Changing an antibody Fv against a bacterial DUF5659 protein

The target was a bacterial DUF5659 domain-containing protein: MKTKDFGISCLLASHRCEMTGHELDQRGQVWIEFRDTDLTRKLEREFFSGTATVNLADYLSAYKNIKTLIFNLRRQAYGDQEYELHRRPANI

The starting antibody Fv, numbered sequentially along each chain, was: VH: QVQLVQSGAEVKKPGSSVKVSCKASGGILINDTFIWVRQAPGQGLEWMGRIFPVFGWPNYAQKFQGRVTITADKSTTTAYMELSSLRSEDTAVYYCARDRGSTLSRAMRDWGQGTLVTVSS VL: DIQMTQSPSTLSASVGDRVTITCRASQSDKSRGAWYQQKPGKAPKLLIYKASNLASGVPSRFSGSGSGTEFTLTISSLQPDDFATYYCQQSGDGRYTFGQGTKLEIK

The predicted pose of the binder on its target:
Amino acid sequence: MKTKDFGISCLLASHRCEMTGHELDQRGQVWIEFRDTDLTRKLEREFFSGTATVNLADYLSAYKNIKTLIFNLRRQAYGDQEYELHRRPANI
Amino acid sequence: QVQLVQSGAEVKKPGSSVKVSCKASGGILINDTFIWVRQAPGQGLEWMGRIFPVFGWPNYAQKFQGRVTITADKSTTTAYMELSSLRSEDTAVYYCARDRGSTLSRAMRDWGQGTLVTVSS
Amino acid sequence: DIQMTQSPSTLSASVGDRVTITCRASQSDKSRGAWYQQKPGKAPKLLIYKASNLASGVPSRFSGSGSGTEFTLTISSLQPDDFATYYCQQSGDGRYTFGQGTKLEIK
Repeated sequence: MKTKDFGISCLLASHRCEMTGHELDQRGQVWIEFRDTDLTRKLEREFFSGTATVNLADYLSAYKNIKTLIFNLRRQAYGDQEYELHRRPANI
Repeated sequence: QVQLVQSGAEVKKPGSSVKVSCKASGGILINDTFIWVRQAPGQGLEWMGRIFPVFGWPNYAQKFQGRVTITADKSTTTAYMELSSLRSEDTAVYYCARDRGSTLSRAMRDWGQGTLVTVSS
Repeated sequence: DIQMTQSPSTLSASVGDRVTITCRASQSDKSRGAWYQQKPGKAPKLLIYKASNLASGVPSRFSGSGSGTEFTLTISSLQPDDFATYYCQQSGDGRYTFGQGTKLEIK
């Protein structure tokens, strides 16, 4: 499962779903891939139905890690100056 | 300069454990992936597991689940692989490898020199 | 888990020959196939990633092609340095699977 949604990425990471890769597309969007399992599909359904739950500490840790990953992928692709010019269309 | 330098060869007895280190001389970036692969004498390559060091979350090949532990220490820029309950068929060269940047290709771009682990009585 | 079949297991060829090594997977790899070269006593070296992209410093006589379940490595004109063992790698399940290898020998 590949997603550009920050909330879904944090939810999956909070439940220790297996991250299998990431990429930055031509539009500056960061895609994170998680291994497709019954758990990842269940959590995606719960996210959209508004019934997903998470441990707060696990979510805050995932939030920090995913935000840092997105920042570094953009910084490496665009350099410091060019990243600042494009950061406003970021997923968050 | 990107180099992966592994710990030296080891001789182990059956039933023991081995921990192989892999030092990344260029440091560990947030978007690095470290991969462990082994090769028995005269045999092919076999994936053991992977870690994303920023998360500290390893994933293991089914064959090694329960016997392998993969960790990373960002402060020492070192990745580790520990294999327990060693048997003679675990005699192999153990490699660390790295992918960096966009990892959806899942390619092993950099390789350590390998560590021979010999398991004998 | 992906099952991988690499062929041939051994290939005898002469300098200047064109050779092709094939890898078939039980599942589609979404264009993520990779190829590695390994010489005796050395670590593997990445040749091809994303099915067809040359890794940095790899000579242009190496090429990769294919998608889905079948991938090929081609060497257009063998050089003495190319006699080695070659491995394909697939990751369509989000993990890593190697082919069993092809030993390329001097004829």

All structures and outcomes here were computed, not measured in an experiment.

Step 1 was heavy-chain Phe52Asp, replacing a ring that rested against target Met19 and Thr20. The predicted verdict was a greatly impaired binder compared with the parent, meaning the best design so far. The variant could not be placed reliably on the target. A charged carboxylate was probably a poor neighbour for the nonpolar methionine.

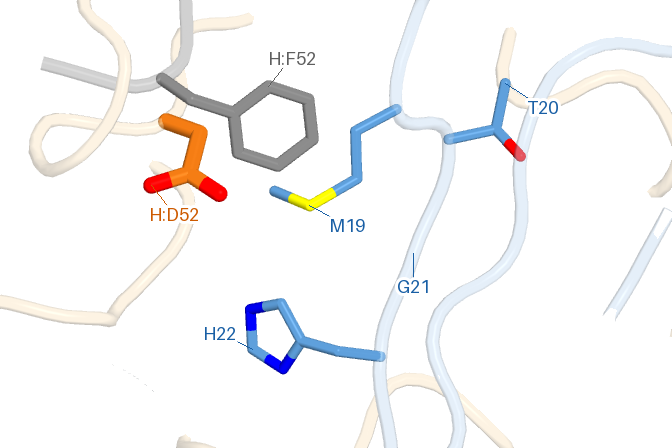
Heavy-chain Phe52Asp, with the old side chain in gray, the new one in orange and target Met19 to His22 in blue. Throughout, dashed lines are the polar contacts of just the one model drawn; the discussion ignores those that don't recur across predictions.

Step 2 made heavy-chain Asn59His/Ser102Thr, at residues that touched target Glu18 and Glu23, respectively. This binder was predicted to stick less well than the parent. His59 stayed against Glu18, but Thr102 lay against target Gln76, and heavy-chain Thr103 lost its backbone pairing with target His22. The branched threonine may have shifted the loop, although neither change was tested alone.

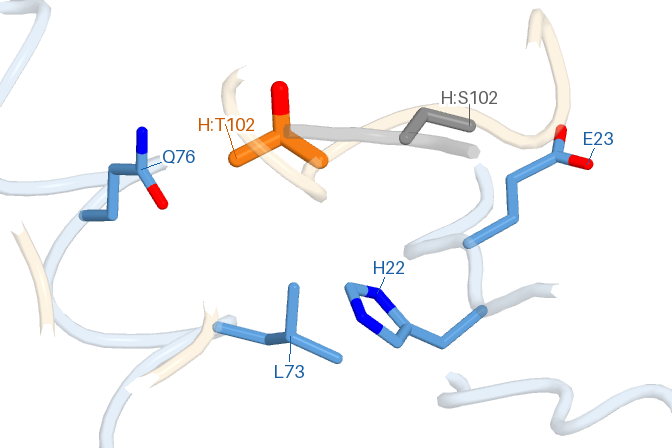
Heavy-chain Ser102Thr with target His22, Glu23, Leu73 and Gln76.

Step 3, light-chain Asp93Tyr, altered a residue whose backbone hydrogen-bonded to target Arg35. In the model, the change appeared highly detrimental to binding. No dependable arrangement of the complex emerged, so either the added bulk or the loss of negative charge near Arg35 could have been responsible.

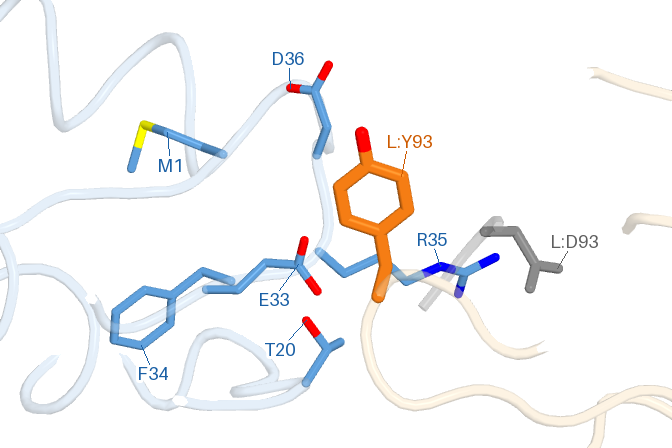
Light-chain Asp93Tyr, overlaid on the parent's pose, with target Thr20, Glu33, Arg35 and Asp36.

Step 4 was heavy-chain Thr103Lys. The threonine lay against target His22 and hydrogen-bonded to its backbone through both main chain and side chain. Predicted recognition of the target was poorer in the variant. The lysine found no stable partner, and neighbouring heavy-chain Gly101, Ser102 and Leu104 also lost contacts. A long, charged side chain apparently unsettled this closely fitted loop.

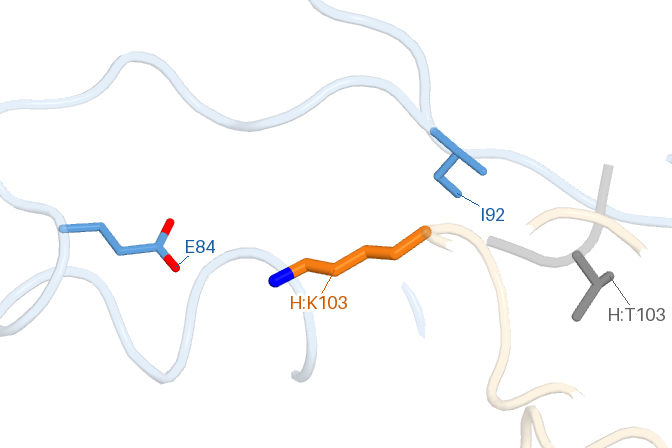
Heavy-chain Thr103Lys, with the parent overlaid on the new pose and target Glu84 and Ile92 drawn.

Step 5, heavy-chain Asn59Thr, changed a residue lying against target Glu18. The computed binding call was essentially no change, and the parent was retained. Threonine kept the Glu18 contact, with some gains and a loss elsewhere, suggesting that another small, neutral, polar residue could serve here.

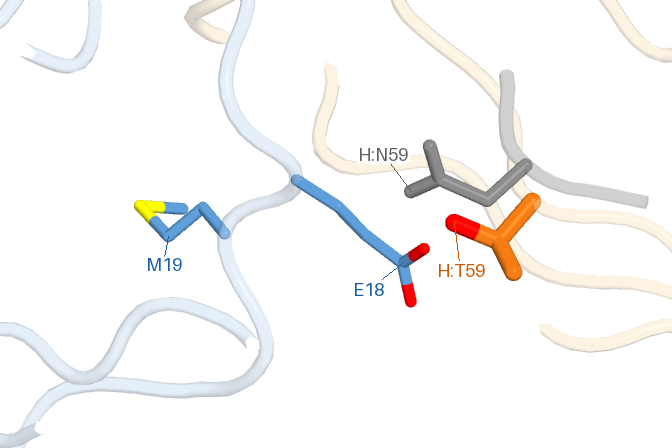
Heavy-chain Asn59Thr with target Glu18 and Met19.

Step 6 combined heavy-chain Arg106Asn/light-chain Arg95Ser. Arg106 formed a salt bridge with target Glu33 and a hydrogen bond to the target Thr20 backbone. Arg95 formed a salt bridge with target Glu18 while lying against the like-charged target Arg35. Relative to the parent, the pair was predicted to disfavor complex formation. The new geometry was uncertain. Removing the partners of both glutamates was a plausible cause, but the cost could not be divided between the changes.

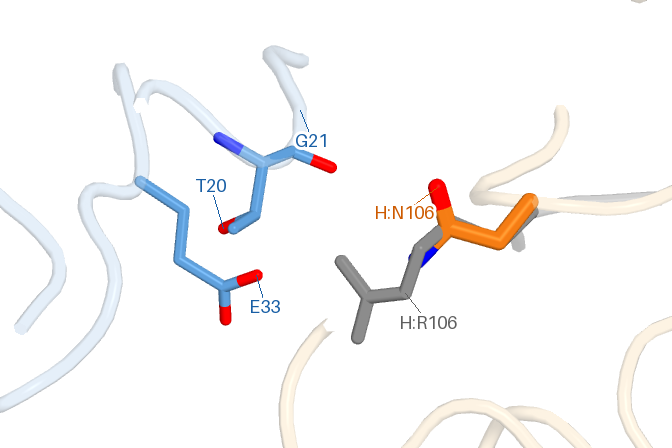
Heavy-chain Arg106Asn, overlaid on the parent's pose, with target Thr20, Gly21 and Glu33.

Step 7, light-chain Arg95Phe, changed only the arginine beside target Glu18 and Arg35. The predicted verdict was a severely impaired binder. The model settled on no trustworthy complex, perhaps because a nonpolar ring offered Glu18 no substitute for the salt bridge.

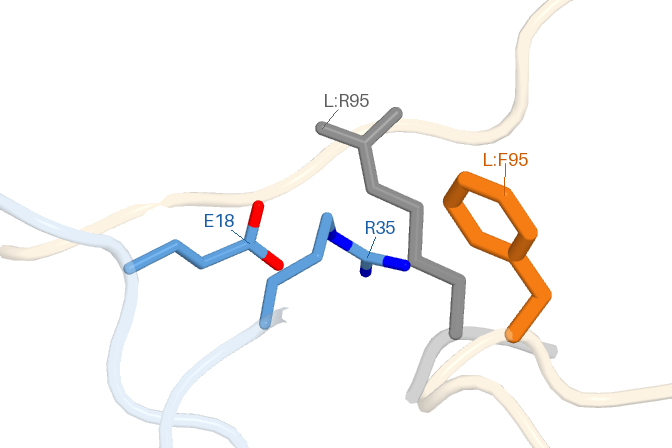
Light-chain Arg95Phe with target Glu18 and Arg35.

Step 8 made heavy-chain Phe52Ile/Thr103Arg, replacing both the ring on target Met19 and Thr20 and the threonine bonded to target His22. This binder was expected to stick less well than the parent. Its contacts could not be assigned with confidence. The arginine resembled the lysine of step 4, which cast suspicion on it without separating the two changes.

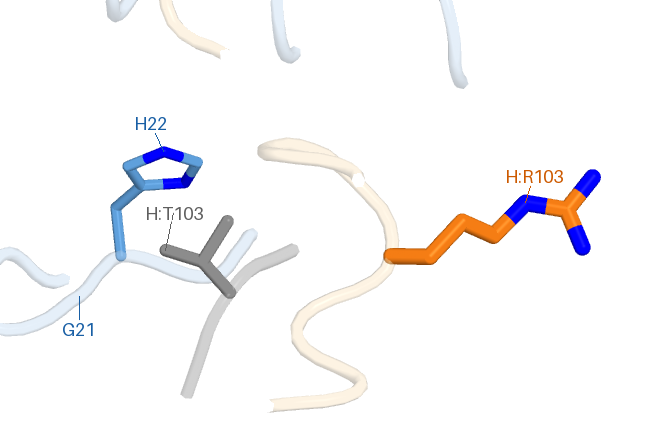
Heavy-chain Thr103Arg, overlaid on the parent's pose, with target Gly21 and His22.

Step 9, heavy-chain Phe55Tyr, added a hydroxyl to a ring that touched target Met19, Asn65 and Ile66. The change appeared beneficial to modelled binding, and this variant became the parent. Tyr55 nestled against target Ala13 and Met19 and hydrogen-bonded to the backbone of target Cys17. Nearby, heavy-chain Val54 gained contact with target Thr68. Tyrosine probably suited the site because it kept the ring's packing while anchoring its tip to a polar backbone group.

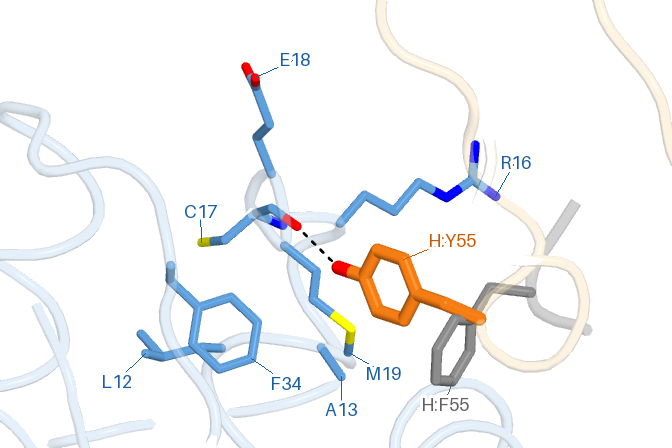
Heavy-chain Phe55Tyr with target Ala13, Cys17, Met19 and their neighbours.

Step 10, light-chain Gly94Ala, added a methyl group where glycine only grazed target Glu18 and Thr20. Predicted recognition was poorer than with the new parent. Alanine did make contact with Thr20, so the contacts did not explain the loss. The loop may have needed glycine's backbone freedom.

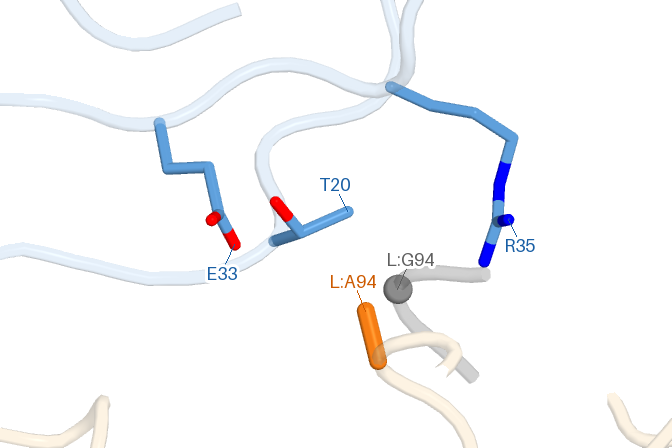
Light-chain Gly94Ala with target Thr20, Glu33 and Arg35.

Step 11, light-chain Arg95Lys, exchanged the arginine paired with target Glu18 for another positive residue. The computed binding call was a large loss. Lysine remained close to target Arg35 but made no salt bridge to Glu18, apparently keeping the repulsion without the attraction. Arginine's reach and broad guanidinium group therefore seemed to matter beyond its charge.

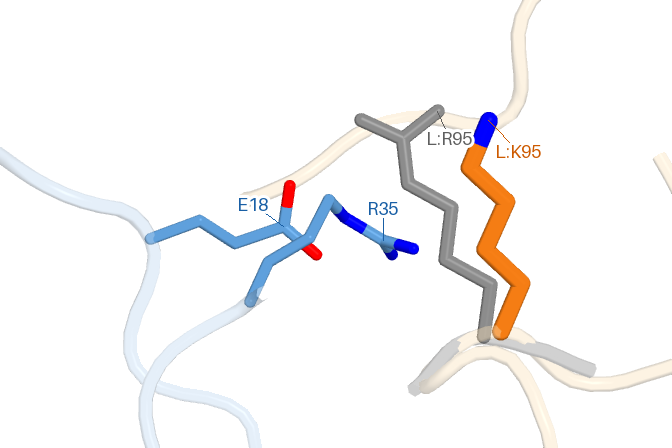
Light-chain Arg95Lys with target Glu18 and Arg35.

Step 12 made heavy-chain Asn59Asp/Ser102Ala, at the residues touching target Glu18 and Glu23. Relative to the parent, the pair was predicted to disfavor complex formation strongly. No reliable structure resulted. Repulsion between Asp59 and Glu18 was a reasonable guess, though the alanine could also have contributed.

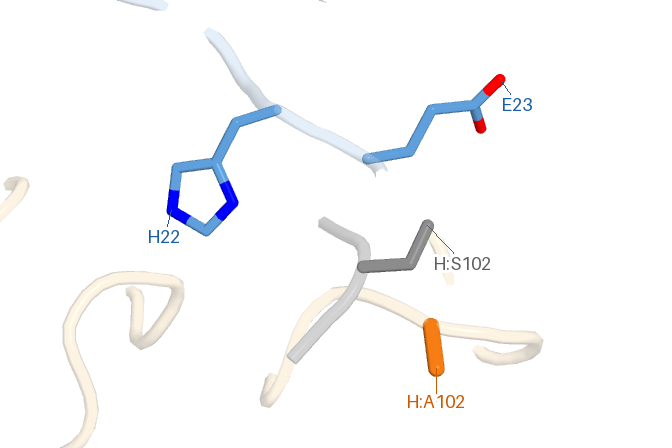
Heavy-chain Ser102Ala, overlaid on the parent's pose, with target His22 and Glu23.

Step 13 made heavy-chain Ser102Gly/Leu104Met. The serine touched target Glu23, and the leucine lay across target Gly21, His22, Glu23 and Glu33. The predicted verdict was an improved binder, and both changes joined Tyr55 in the parent. Gly102 formed a backbone-to-backbone hydrogen bond with His22, while Met104 kept leucine's contacts and also reached target Lys2. Heavy-chain Thr103 gave up its side-chain bond to His22. Glycine may have let the loop approach the target strand while flexible methionine spread across it, but neither could be credited alone.

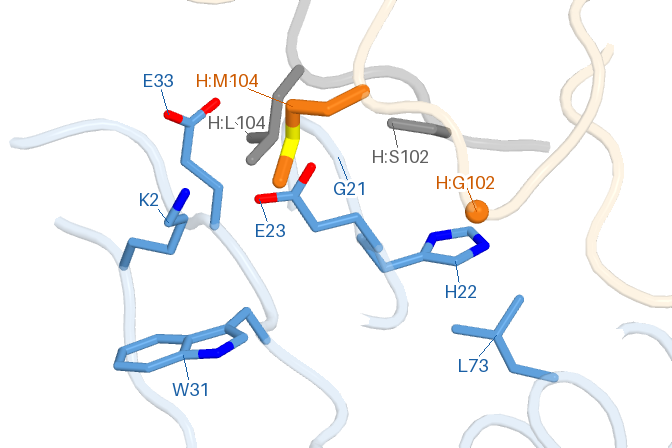
Heavy-chain Ser102Gly/Leu104Met with target Lys2, Gly21, His22, Glu23 and Glu33.

Step 14 applied light-chain Asp93Tyr to this parent, in which the aspartate only brushed target Arg35. The binder bearing it was predicted to stick less well. Tyrosine made only marginal contact with target Thr20, and salt bridges were lost between heavy-chain Arg50 and target Glu18 and between light-chain Arg32 and target Glu33. The cost thus seemed indirect, with the bulky ring disturbing charge pairs elsewhere.

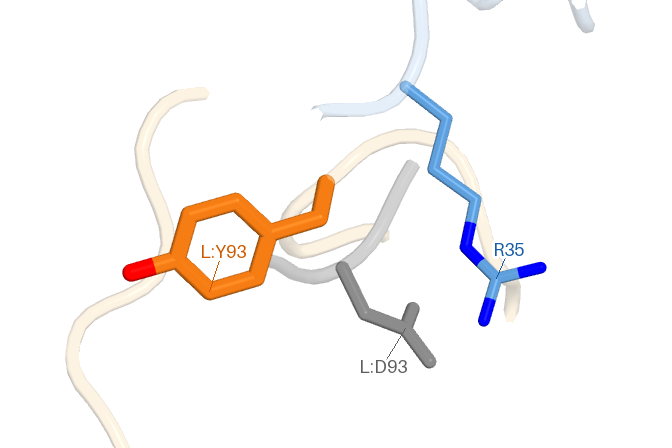
Light-chain Asp93Tyr with target Arg35.

Step 15 made heavy-chain Phe52Ile alone, replacing a ring that by then touched target Met19, Thr20, Gly21 and His22. The change appeared beneficial to predicted binding and was carried forward. Ile52 touched only Met19, and some packing elsewhere was lost, so the contacts did not account for the gain. Taken with step 1, the result suggested that this position needed hydrophobic character but not a ring. It also pointed to Thr103Arg as the trouble in step 8, although the parent had changed since then.

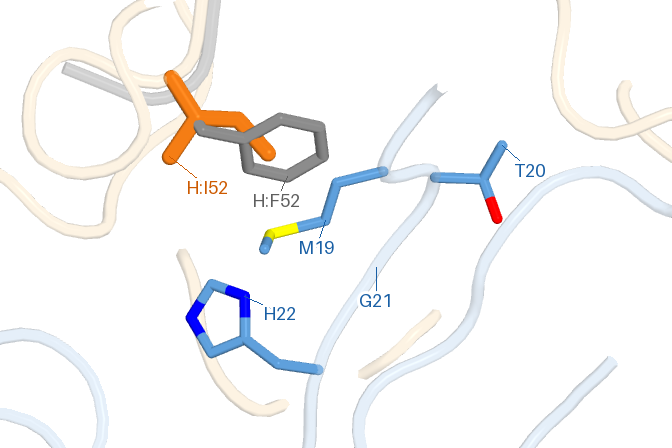
Heavy-chain Phe52Ile with target Met19 to His22.

Step 16, light-chain Gly94Phe, put a ring where glycine scarcely reached target Glu18 and Thr20. Predicted recognition was poorer than the parent's. Phe94 lay against target Met19 and Thr20, but heavy-chain Met104 lost target Lys2 and light-chain Arg95 lost its packing against target Arg35. As with alanine, added local contact did not help, again suggesting that the loop's shape depended on glycine.

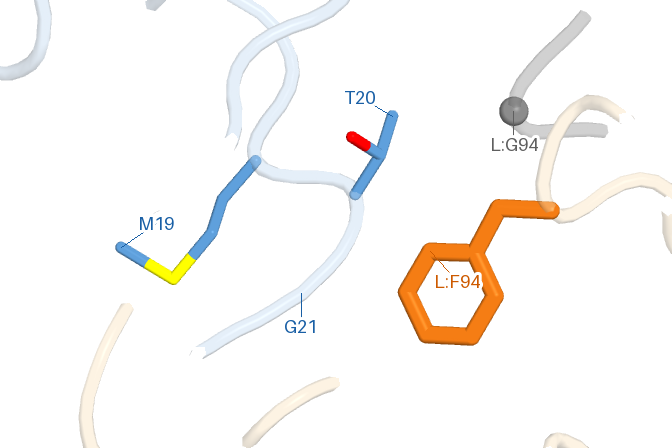
Light-chain Gly94Phe with target Met19, Thr20 and Gly21.

The best design overall came from step 15 and carried heavy-chain Phe52Ile/Phe55Tyr/Ser102Gly/Leu104Met with an unchanged light chain. Its interface was modelled with confidence, and it was predicted to bind far better than the start.

Its sequence was: VH: QVQLVQSGAEVKKPGSSVKVSCKASGGILINDTFIWVRQAPGQGLEWMGRIIPVYGWPNYAQKFQGRVTITADKSTTTAYMELSSLRSEDTAVYYCARDRGGTMSRAMRDWGQGTLVTVSS VL: DIQMTQSPSTLSASVGDRVTITCRASQSDKSRGAWYQQKPGKAPKLLIYKASNLASGVPSRFSGSGSGTEFTLTISSLQPDDFATYYCQQSGDGRYTFGQGTKLEIK

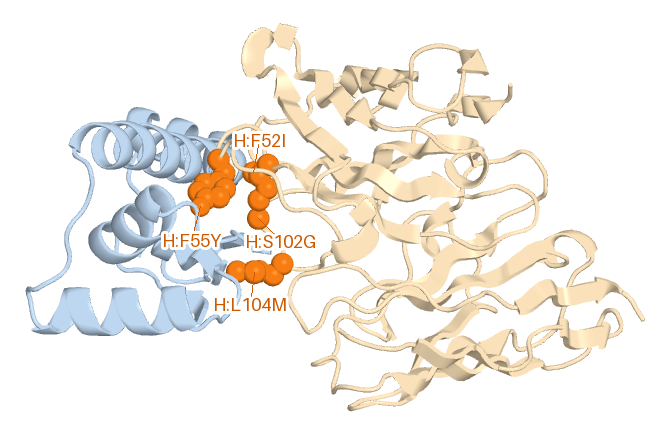
The whole final complex, with the target in pale blue, the binder in pale orange and side chains that differ from the start as orange spheres.

The predictions favored a binder that covered target Met19 with hydrophobic side chains and hydrogen-bonded to the backbone on either side of it. In the heavy chain, that meant isoleucine at 52, tyrosine at 55 to reach target Cys17, and glycine at 102 together with methionine at 104 along the target strand around His22. Small, neutral, polar residues suited heavy-chain 59 and 103.

They also favored keeping arginines opposite the target's glutamates: heavy-chain Arg50 and light-chain Arg95 at Glu18, and heavy-chain Arg106 and light-chain Arg32 at Glu33. Of these, only Arg95 was changed alone, and even lysine could not replace it. The predictions argued against aspartate at heavy-chain 52 and possibly 59, long positive side chains at heavy-chain 103, tyrosine at light-chain 93, and adding a side chain to light-chain Gly94.